Q: How does a nanobody grip a surface where greasy side chains sit beside charged ones, so that covering the first risks burying the second without partners? That is the problem posed by this site on a DUF2867 domain-containing protein from Alphaproteobacteria.

The target sequence: MIKAHAVPVPSDSVLAPLYVGADLLDAFAIHLPAGASGDLEVLARIAFERQAGWIRMLTWVRDAVMATVGVKSSRAIGAAAAARGLQVIGYLPLLSKSAGELVMGGDDRHLDFRAAILLRTGAAGGRELVVVTVVHCHNRLGRTYLAVIAPFHRTILRANLERAVRVMEG

The starting nanobody: QVQLQESGGGLVQAGGSLRLSCTTSGFTSSLDIMSWFRQAPGEEREFVGRIYWEIGSARYADSVKGRFTISRDNAKNTFYLQMNSLKTEDTAVYYCAAIDLEESKSYWGQGTQVTVSS

The two are predicted to dock like this:
């Protein structure tokens, strides 16, 4: 019932300096049910830490395809971050958290990415979870990888947000 | 009050070098990403390069790769853009920007003019 939808990237995100020159820049929002947690880390873990089997399969296919070009898999990125003592949410290193914004991300020689998770008050007075994604490619392999995974990224992100809301409802 | 201030701009001959500084003030201890942008008259702001504080590495736009280098001086809360082999196409206002993860805020400088004459 509740659907994730595209929104303009928020101008007040910590990531705003990265918007210029990004190879991918998008934002998606979903309306939160009444009674959902106000804690962004809790919300992020519900959305991204546990995935439906078909989403995991898409992620594995994506990672397997790109492994042949030397782009790190999601699991490898998360494992490396954990070895450095960083918190990890759904294979994404947690770089910072505040009451209003979480930032996750990773870097390699082909591309870097950042994701921000924000909690906003919607027009009707309810709360929305907003996810911003910013990717910068450093070479042709990075740009090729991004071209391949961008549709998967949007599909997976929307599915994760919608599943999270279903979990919060009940 | 937290501010970024660029300095070091000016007029330089093509083939020459120039070093820009971006000094942070009023600022807490942790920066994540520090970036340089430029904007020529009538054009959109263009990414030049950035440095990722945690891992210490830098990334550059293709148009400047091999000619420009970003470095930092943690003791002075300053990061630099070293511009070598300058071309007339490098003429622009150069801006720095920074992300402070502890404050969950981003900051922009006011810009410094670089003019490369032939």
């Amino acid at each position: 019932m509740i659907k994730a939808h595209a929104v303009p990237v928020p101008s007040d995100s910590v990531l705003a300096p990265l918007y210029v020159g990004a190879d991918l820049l998008d934002a998606f929002a979903i309306h939160l049910p009444a009674g959902a947690s106000g804690d962004l880390e809790v919300l992020a873990r519900i959305a991204f830490e546990r995935q439906a089997g078909w989403i995991r399969m898409l992620t594995w296919v994506r990672d397997a395809v790109m492994a042949t070009v030397g782009v790190k898999s999601s699991r490898a990125i998360g494992a490396a971050a954990a070895a450095r003592g960083l918190q990890v949410i759904g294979y994404l290193p947690l770089l910072s958290k505040s009451a209003g914004e979480l930032v996750m991300g990773g870097d390699d020689r082909h591309l870097d990415f950042r994701a921000a998770i924000l909690l906003r008050t919607g027009a009707a007075g309810g709360r929305e979870l907003v996810v911003v994604t910013v990717v910068h490619c450093h070479n042709r392999l990075g740009r090729t990888y991004l071209a391949v995974i961008a549709p998967f990224h949007r599909t997976i992100l929307r599915a994760n947000l919608e599943r999270a809301v279903r979990v919060m409802e009940g | 009050q937290v501010q970024l201030q660029e300095s070091g701009g000016g007029l330089v001959q093509a083939g020459g070098s120039l070093r820009l500084s971006c000094t942070t003030s009023g600022f807490t201890s942790s920066l994540d990403i520090m970036s340089w942008f430029r904007q020529a008259p009538g054009e959109e702001r263009e990414f030049v390069g950035r440095i990722y504080w945690e891992i210490g590495s830098a990334r550059y736009a293709d148009s400047v790769k091999g000619r420009f280098t970003i470095s930092r001086d943690n003791a002075k809360n300053t990061f630099y853009l070293q511009m070598n082999s300058l071309k007339t196409e490098d003429t622009a206002v150069y801006y720095c920007a920074a992300i402070d993860l502890e404050e969950s805020k981003s900051y922009w400088g006011q810009g410094t003019q670089v003019t490369v004459s032939s």

A: It needs both a close fit and well-placed polar groups. Every structure and binding effect discussed here is a computed prediction, not a measurement. Numbering runs sequentially along each chain, without an antibody scheme. Each trial makes a change to the running best, initially the starting design, which has no reliably predicted position on the target.

Q: Take Y52D, in the binder's CDR2, where the tyrosine has no contacts we can trust. Is this variant predicted to be the better binder?

A: No, it is predicted to be comparable. Trading an aromatic ring for a short acid leaves the placement uncertain, so there are no contacts to interpret. Y52 stays.

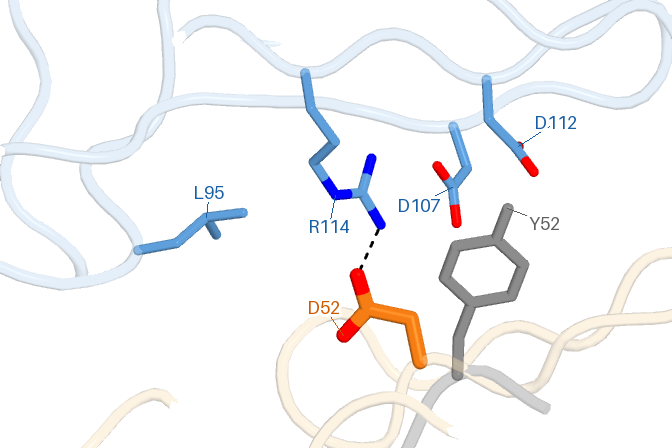
Y52D, with the old side chain gray, the new one orange, and target residues L95, D107, D112 and R114 blue. Each close-up shows one of several predicted models, with close polar atoms joined by dashes; only those that persist from model to model count as bonds in the text.

Q: Is E54A, also in CDR2, a neutral change as far as binding goes?

A: No, it is predicted to be detrimental. Alanine removes a negative charge, but neither version docks convincingly, so the cause is unclear. E54 is retained.

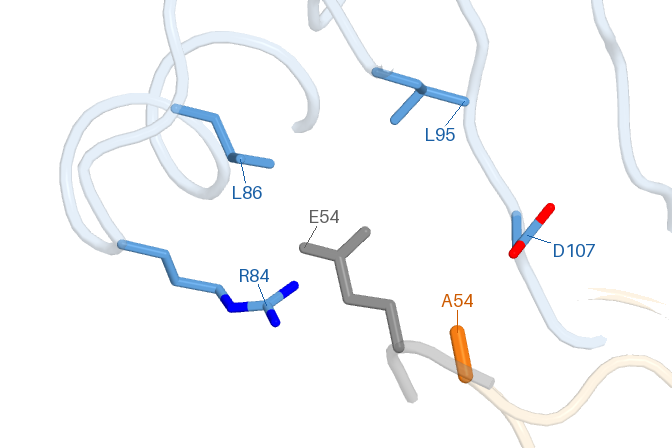
E54A with target residues R84, L86, L95 and D107.

Q: S106M lengthens a CDR3 serine whose partners are likewise unknown. Does binding survive intact?

A: No, it weakens in the prediction. The methionine variant has no dependable placement to explain why, and serine stays.

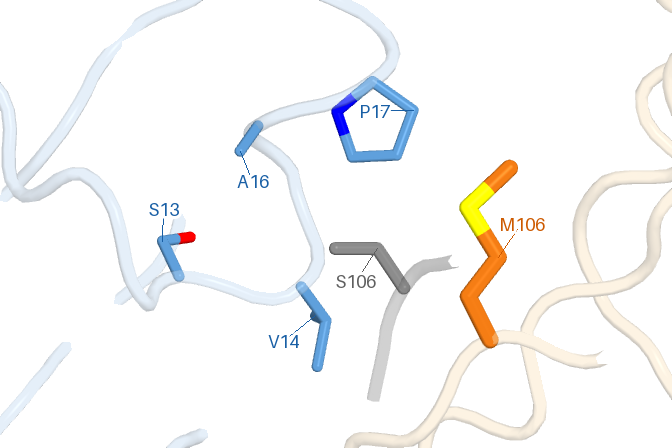
S106M with target residues S13, V14, A16 and P17.

Q: R59E reverses a charge in CDR2, again with no established contacts. Could you help me understand its effect on recognition of the target?

A: Predicted recognition suffers. Electrostatics could be involved, but the complex is too uncertain to identify a clash of charges. The starting design remains the running best.

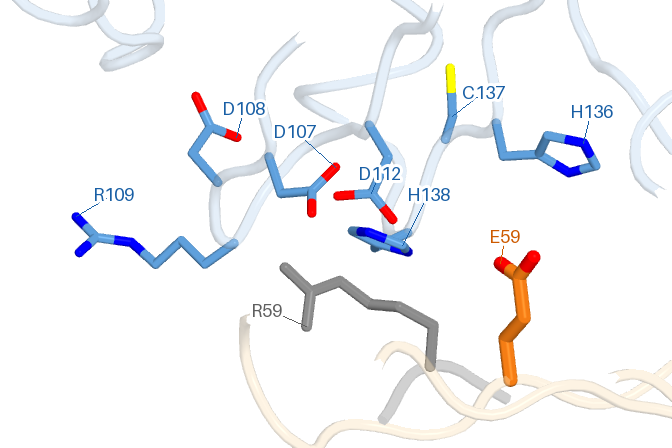
R59E with target residues including D107, D108, D112 and H138.

Q: T28I replaces a CDR1 threonine that has no known partner. Before I put it on the order sheet, does it hurt binding?

A: No, it is actually predicted to help, and it joins the running best. The nanobody now has a definite modelled position, yet I28 makes no lasting contact with the target. The benefit may be indirect, perhaps through the shape of the loop.

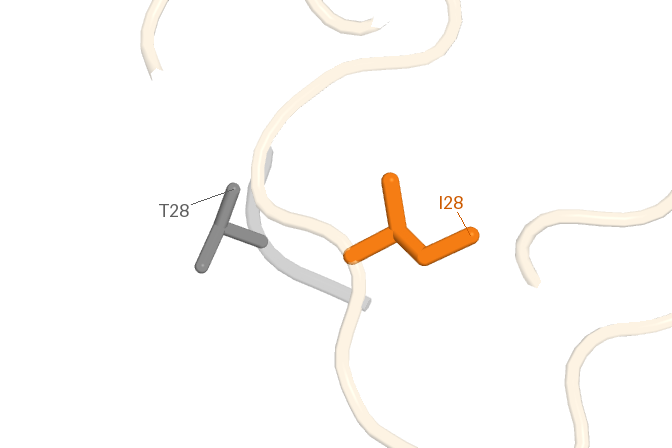
T28I, with no target residue close enough to draw.

Q: In that design, S57 in CDR2 has no consistent contact with the target. What happens to binding with S57T?

A: It probably improves, according to the prediction, so S57T is carried forward too. Threonine also stays off the target, and the binder's I55 loses its packing against target D107. The contacts don't explain the gain.

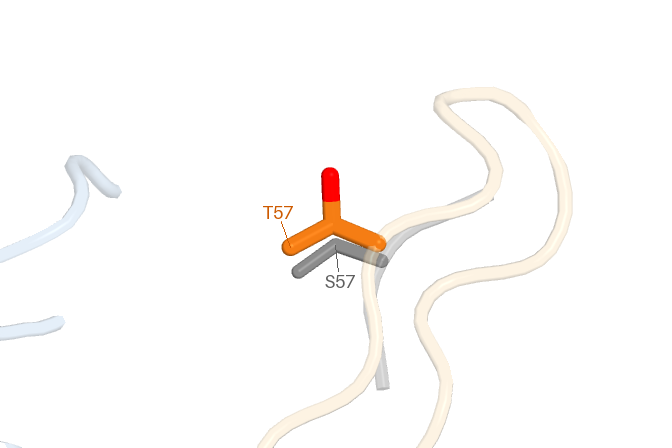
S57T, with no target residue within drawing range.

Q: S104 in CDR3 hydrogen-bonds to S96, on a target strand. Is S104G predicted to be the better binder?

A: No, it is predicted to be about the same, and serine stays. Glycine only grazes target V14 and S98, while the binder's L101 picks up packing against target V103. Either the serine's hydrogen bond is worth little or the new packing offsets its loss.

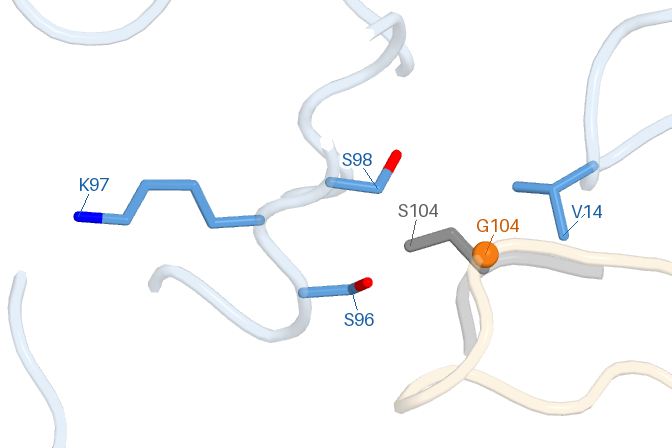
S104G with target residues V14, S96, K97 and S98.

Q: L101 in CDR3 rests against target S96 and makes a backbone hydrogen bond to it. Is L101I a neutral change?

A: No, it is computed to be highly detrimental, and it is dropped. Isoleucine keeps the backbone bond and touches target L95, S96 and V103, so the contacts alone don't account for the loss. Branching next to the backbone may strain the loop.

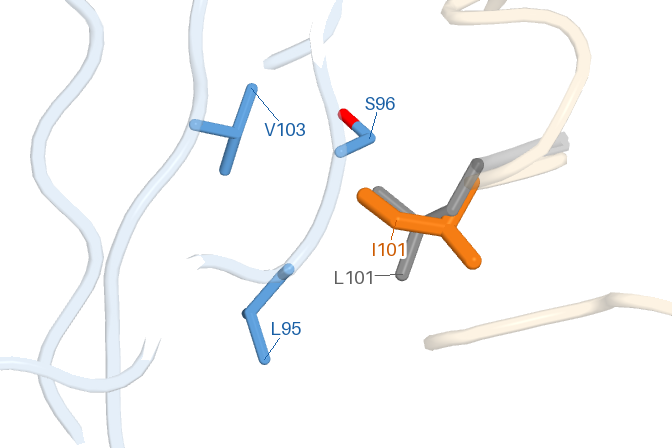
L101I with target residues L95, S96 and V103.

Q: L101Y puts an aromatic ring in place of that same leucine on target S96. Does binding survive intact?

A: Yes, and it is predicted to improve, so L101Y enters the running best. Tyrosine keeps the backbone bond, lies across target L95, S96 and V103, and adds a hydrogen bond to target R114. Isoleucine reaches the same patch, so the advantage plausibly comes from the flat ring and its polar tip, which suit a greasy surface bordered by a charge.

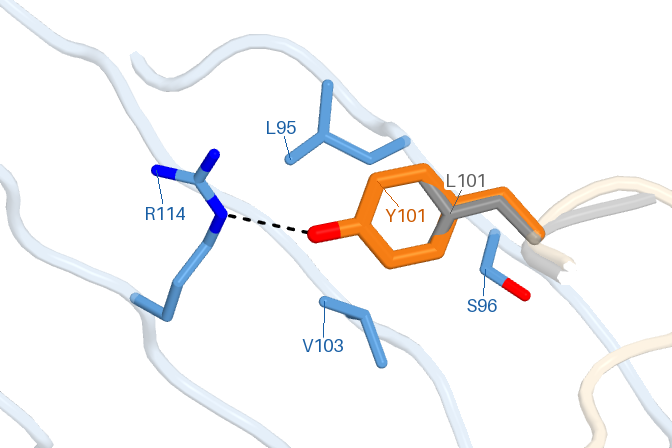
L101Y with target residues L95, S96, V103 and R114.

Q: I99 in CDR3 sits against P17 and L18 on a target helix. How does I99W affect recognition?

A: Recognition suffers badly in the prediction, and the nanobody no longer has a reliable placement. Tryptophan is probably too bulky for the space beside the helix. I99 stays.

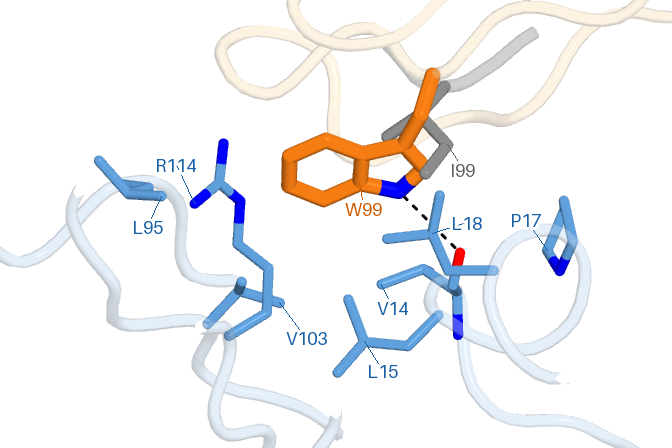
I99W with target residues including V14, L15, P17 and L18.

Q: Y101N replaces the tyrosine that covers target L95, S96 and V103 and bonds to S96 and R114. Before I order it, does it hurt binding?

A: Yes, predicted binding suffers, so tyrosine is kept. Asparagine merely rests on S96. The binder's D32 gains a salt bridge to target R114, but its R50 and S104 lose their hydrogen bonds to the target's P17 backbone and S96, respectively. A short polar group apparently cannot replace the ring's reach and surface.

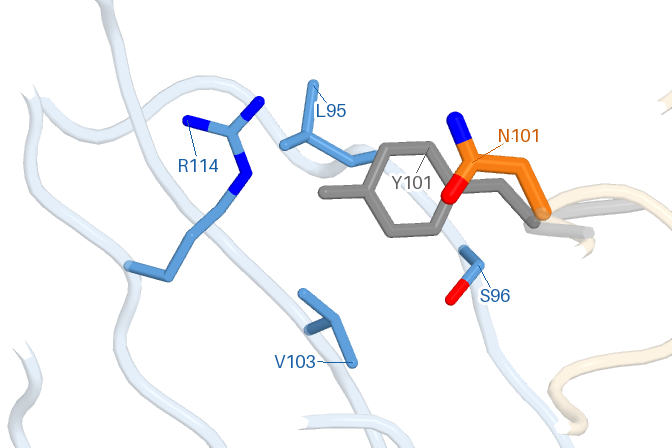
Y101N with target residues L95, S96, V103 and R114.

Q: E102 in CDR3 has no persistent target partner. What happens to binding when the binder carries E102S?

A: It is expected to improve, and E102S becomes part of the running best. Serine finds no partner either, while framework residues F37 and F47 lose their packing against target P17 and V20, respectively. Removing the charge or altering the loop might help, but the contacts offer no explanation.

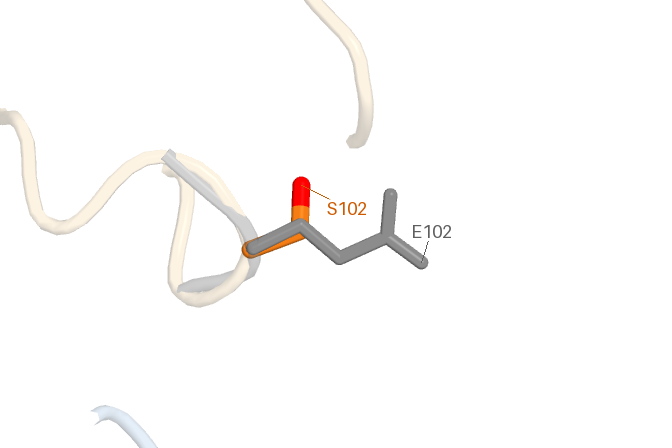
E102S, with no target residue near enough to show.

Q: A97, at the base of CDR3, touches target P17. Is A97M predicted to be the better binder?

A: No, it is predicted to be far worse, with no trustworthy docking left. Alanine's methyl group likely fits a tight space against the proline that methionine would overfill. A97 stays.

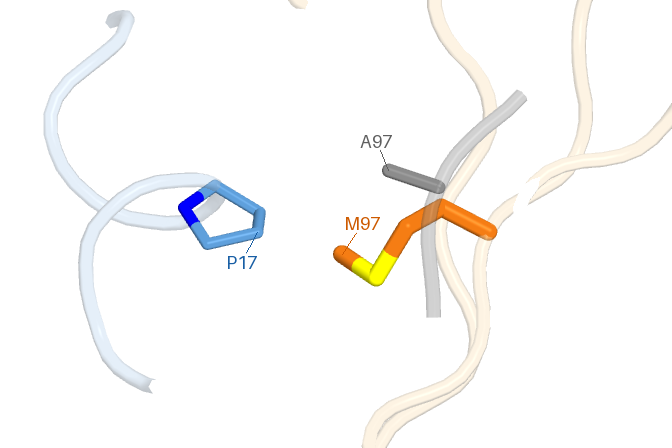
A97M with target residue P17.

Q: In the running best, I99 now contacts target V14 as well as P17 and L18. Is I99L neutral for binding?

A: No, it is strongly detrimental in the prediction and is not kept. Leucine touches all those residues plus target L15, so lost contact is not the explanation. The position of the branch may matter for the fit or for the loop's conformation.

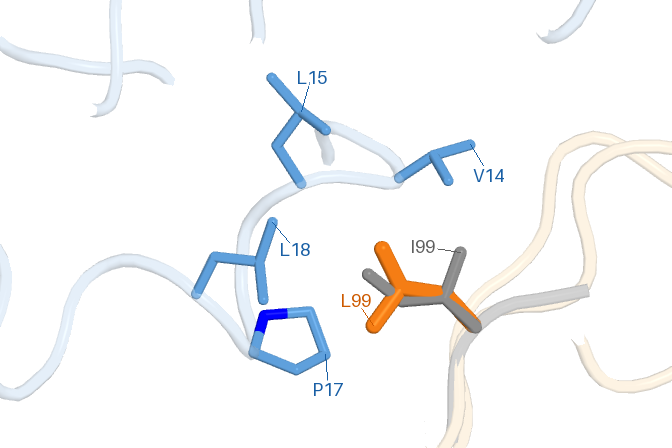
I99L with target residues V14, L15, P17 and L18.

Q: R50 in CDR2 hydrogen-bonds to the backbone of target P17 and leans on L18. Does binding survive R50Y intact?

A: No, modelled binding weakens sharply, and arginine stays. Tyrosine meets target L18 and H136 and hydrogen-bonds to D112. The binder's R45 also gains contact with target V20, and its F47 with V20 and G21. The bond to P17 is gone, however, which suggests that arginine's hold on the helix backbone outweighs these additions.

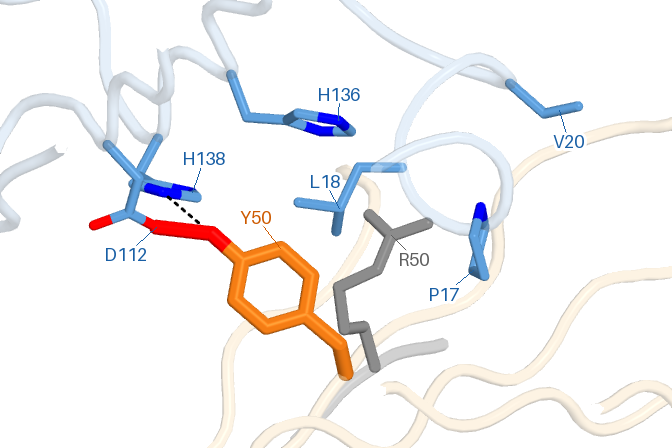
R50Y with target residues P17, L18, V20, D112, H136 and H138.

Q: I99V shortens the isoleucine lying against target V14, P17 and L18. Could you explain its effect on recognition?

A: Predicted recognition suffers, though less than with leucine or tryptophan. Valine reaches only P17, which the binder's F37 now touches again. It seems to preserve a useful branched shape while lacking the length to cover the patch, so I99 is retained.

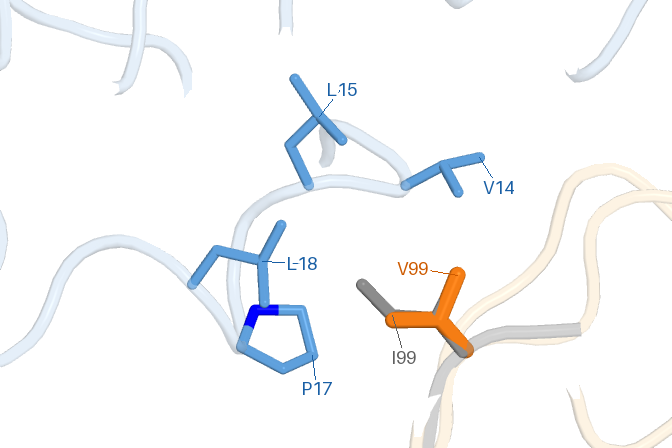
I99V with target residues V14, L15, P17 and L18.

Q: S104Y replaces the CDR3 serine that hydrogen-bonds to target S96. Before it goes on the order sheet, does it hurt binding?

A: Yes, binding is predicted to suffer greatly, and the placement becomes uncertain. Since glycine is tolerated here, the ring's bulk is a likelier cause than the missing serine bond. S104 stays.

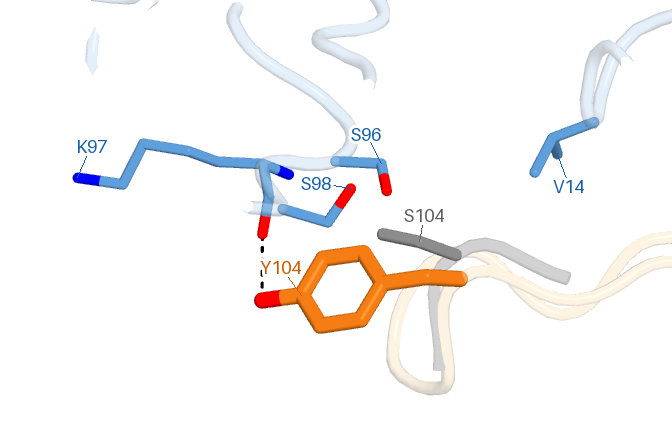
S104Y with target residues V14, S96, K97 and S98.

Q: K105 in CDR3 just brushes target V14. What happens to binding with K105W?

A: Predicted binding deteriorates severely, with no convincing arrangement of the complex, so lysine stays. Its light contact hardly explains so large an effect. Tryptophan may crowd the loop, or the lost charge may matter.

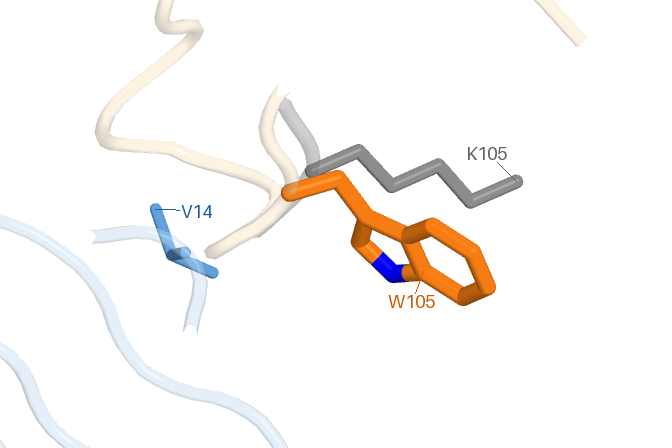
K105W laid onto the earlier design's pose, with target residue V14.

Q: Which design comes out best overall?

A: The one carrying T28I+S57T+L101Y+E102S. It is predicted to bind far better than the start, with a confidently modelled interface. Among the changed residues, only Y101 steadily touches the target.

Its sequence: QVQLQESGGGLVQAGGSLRLSCTTSGFISSLDIMSWFRQAPGEEREFVGRIYWEIGTARYADSVKGRFTISRDNAKNTFYLQMNSLKTEDTAVYYCAAIDYSESKSYWGQGTQVTVSS

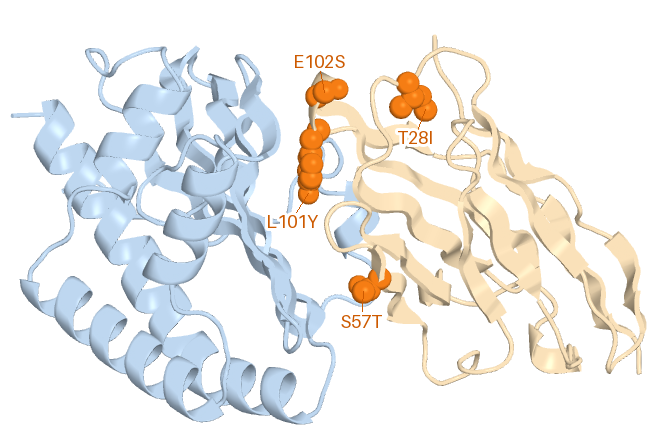
The whole final complex, with the target pale blue, the binder pale orange and the side chains that differ from the start as orange spheres.

Q: So what does this target want from a binder?

A: The predictions favor a close, largely nonpolar fit around target V14, P17 and L18. The binder's I99 spans that patch, with A97 and W108 against P17, S106 against V14 and P17, I33 against L18, and F37 against nearby V20. Isoleucine is the preferred side chain among those tried at 99, as is the small alanine at 97, while arginine at 50 supplies a bond to the helix backbone.

On the target's strands, they favor tyrosine at binder position 101, covering L95, S96 and V103 and bonding to R114, with a small residue at binder position 104. CDR2 completes the interface, placing Y52 on target D112, I55 on D107 and R59 on H138, though no trial tests those contacts in a settled complex. Away from the contacts, the binder's I28, T57 and S102 are favored for reasons that remain unclear.

The predictions argue against added bulk at binder positions 97, 99, 104 and 105, and more tentatively against S106M, E54A and R59E. They also caution against treating leucine and isoleucine as interchangeable, or assuming that a side chain fits better because it touches more of the target.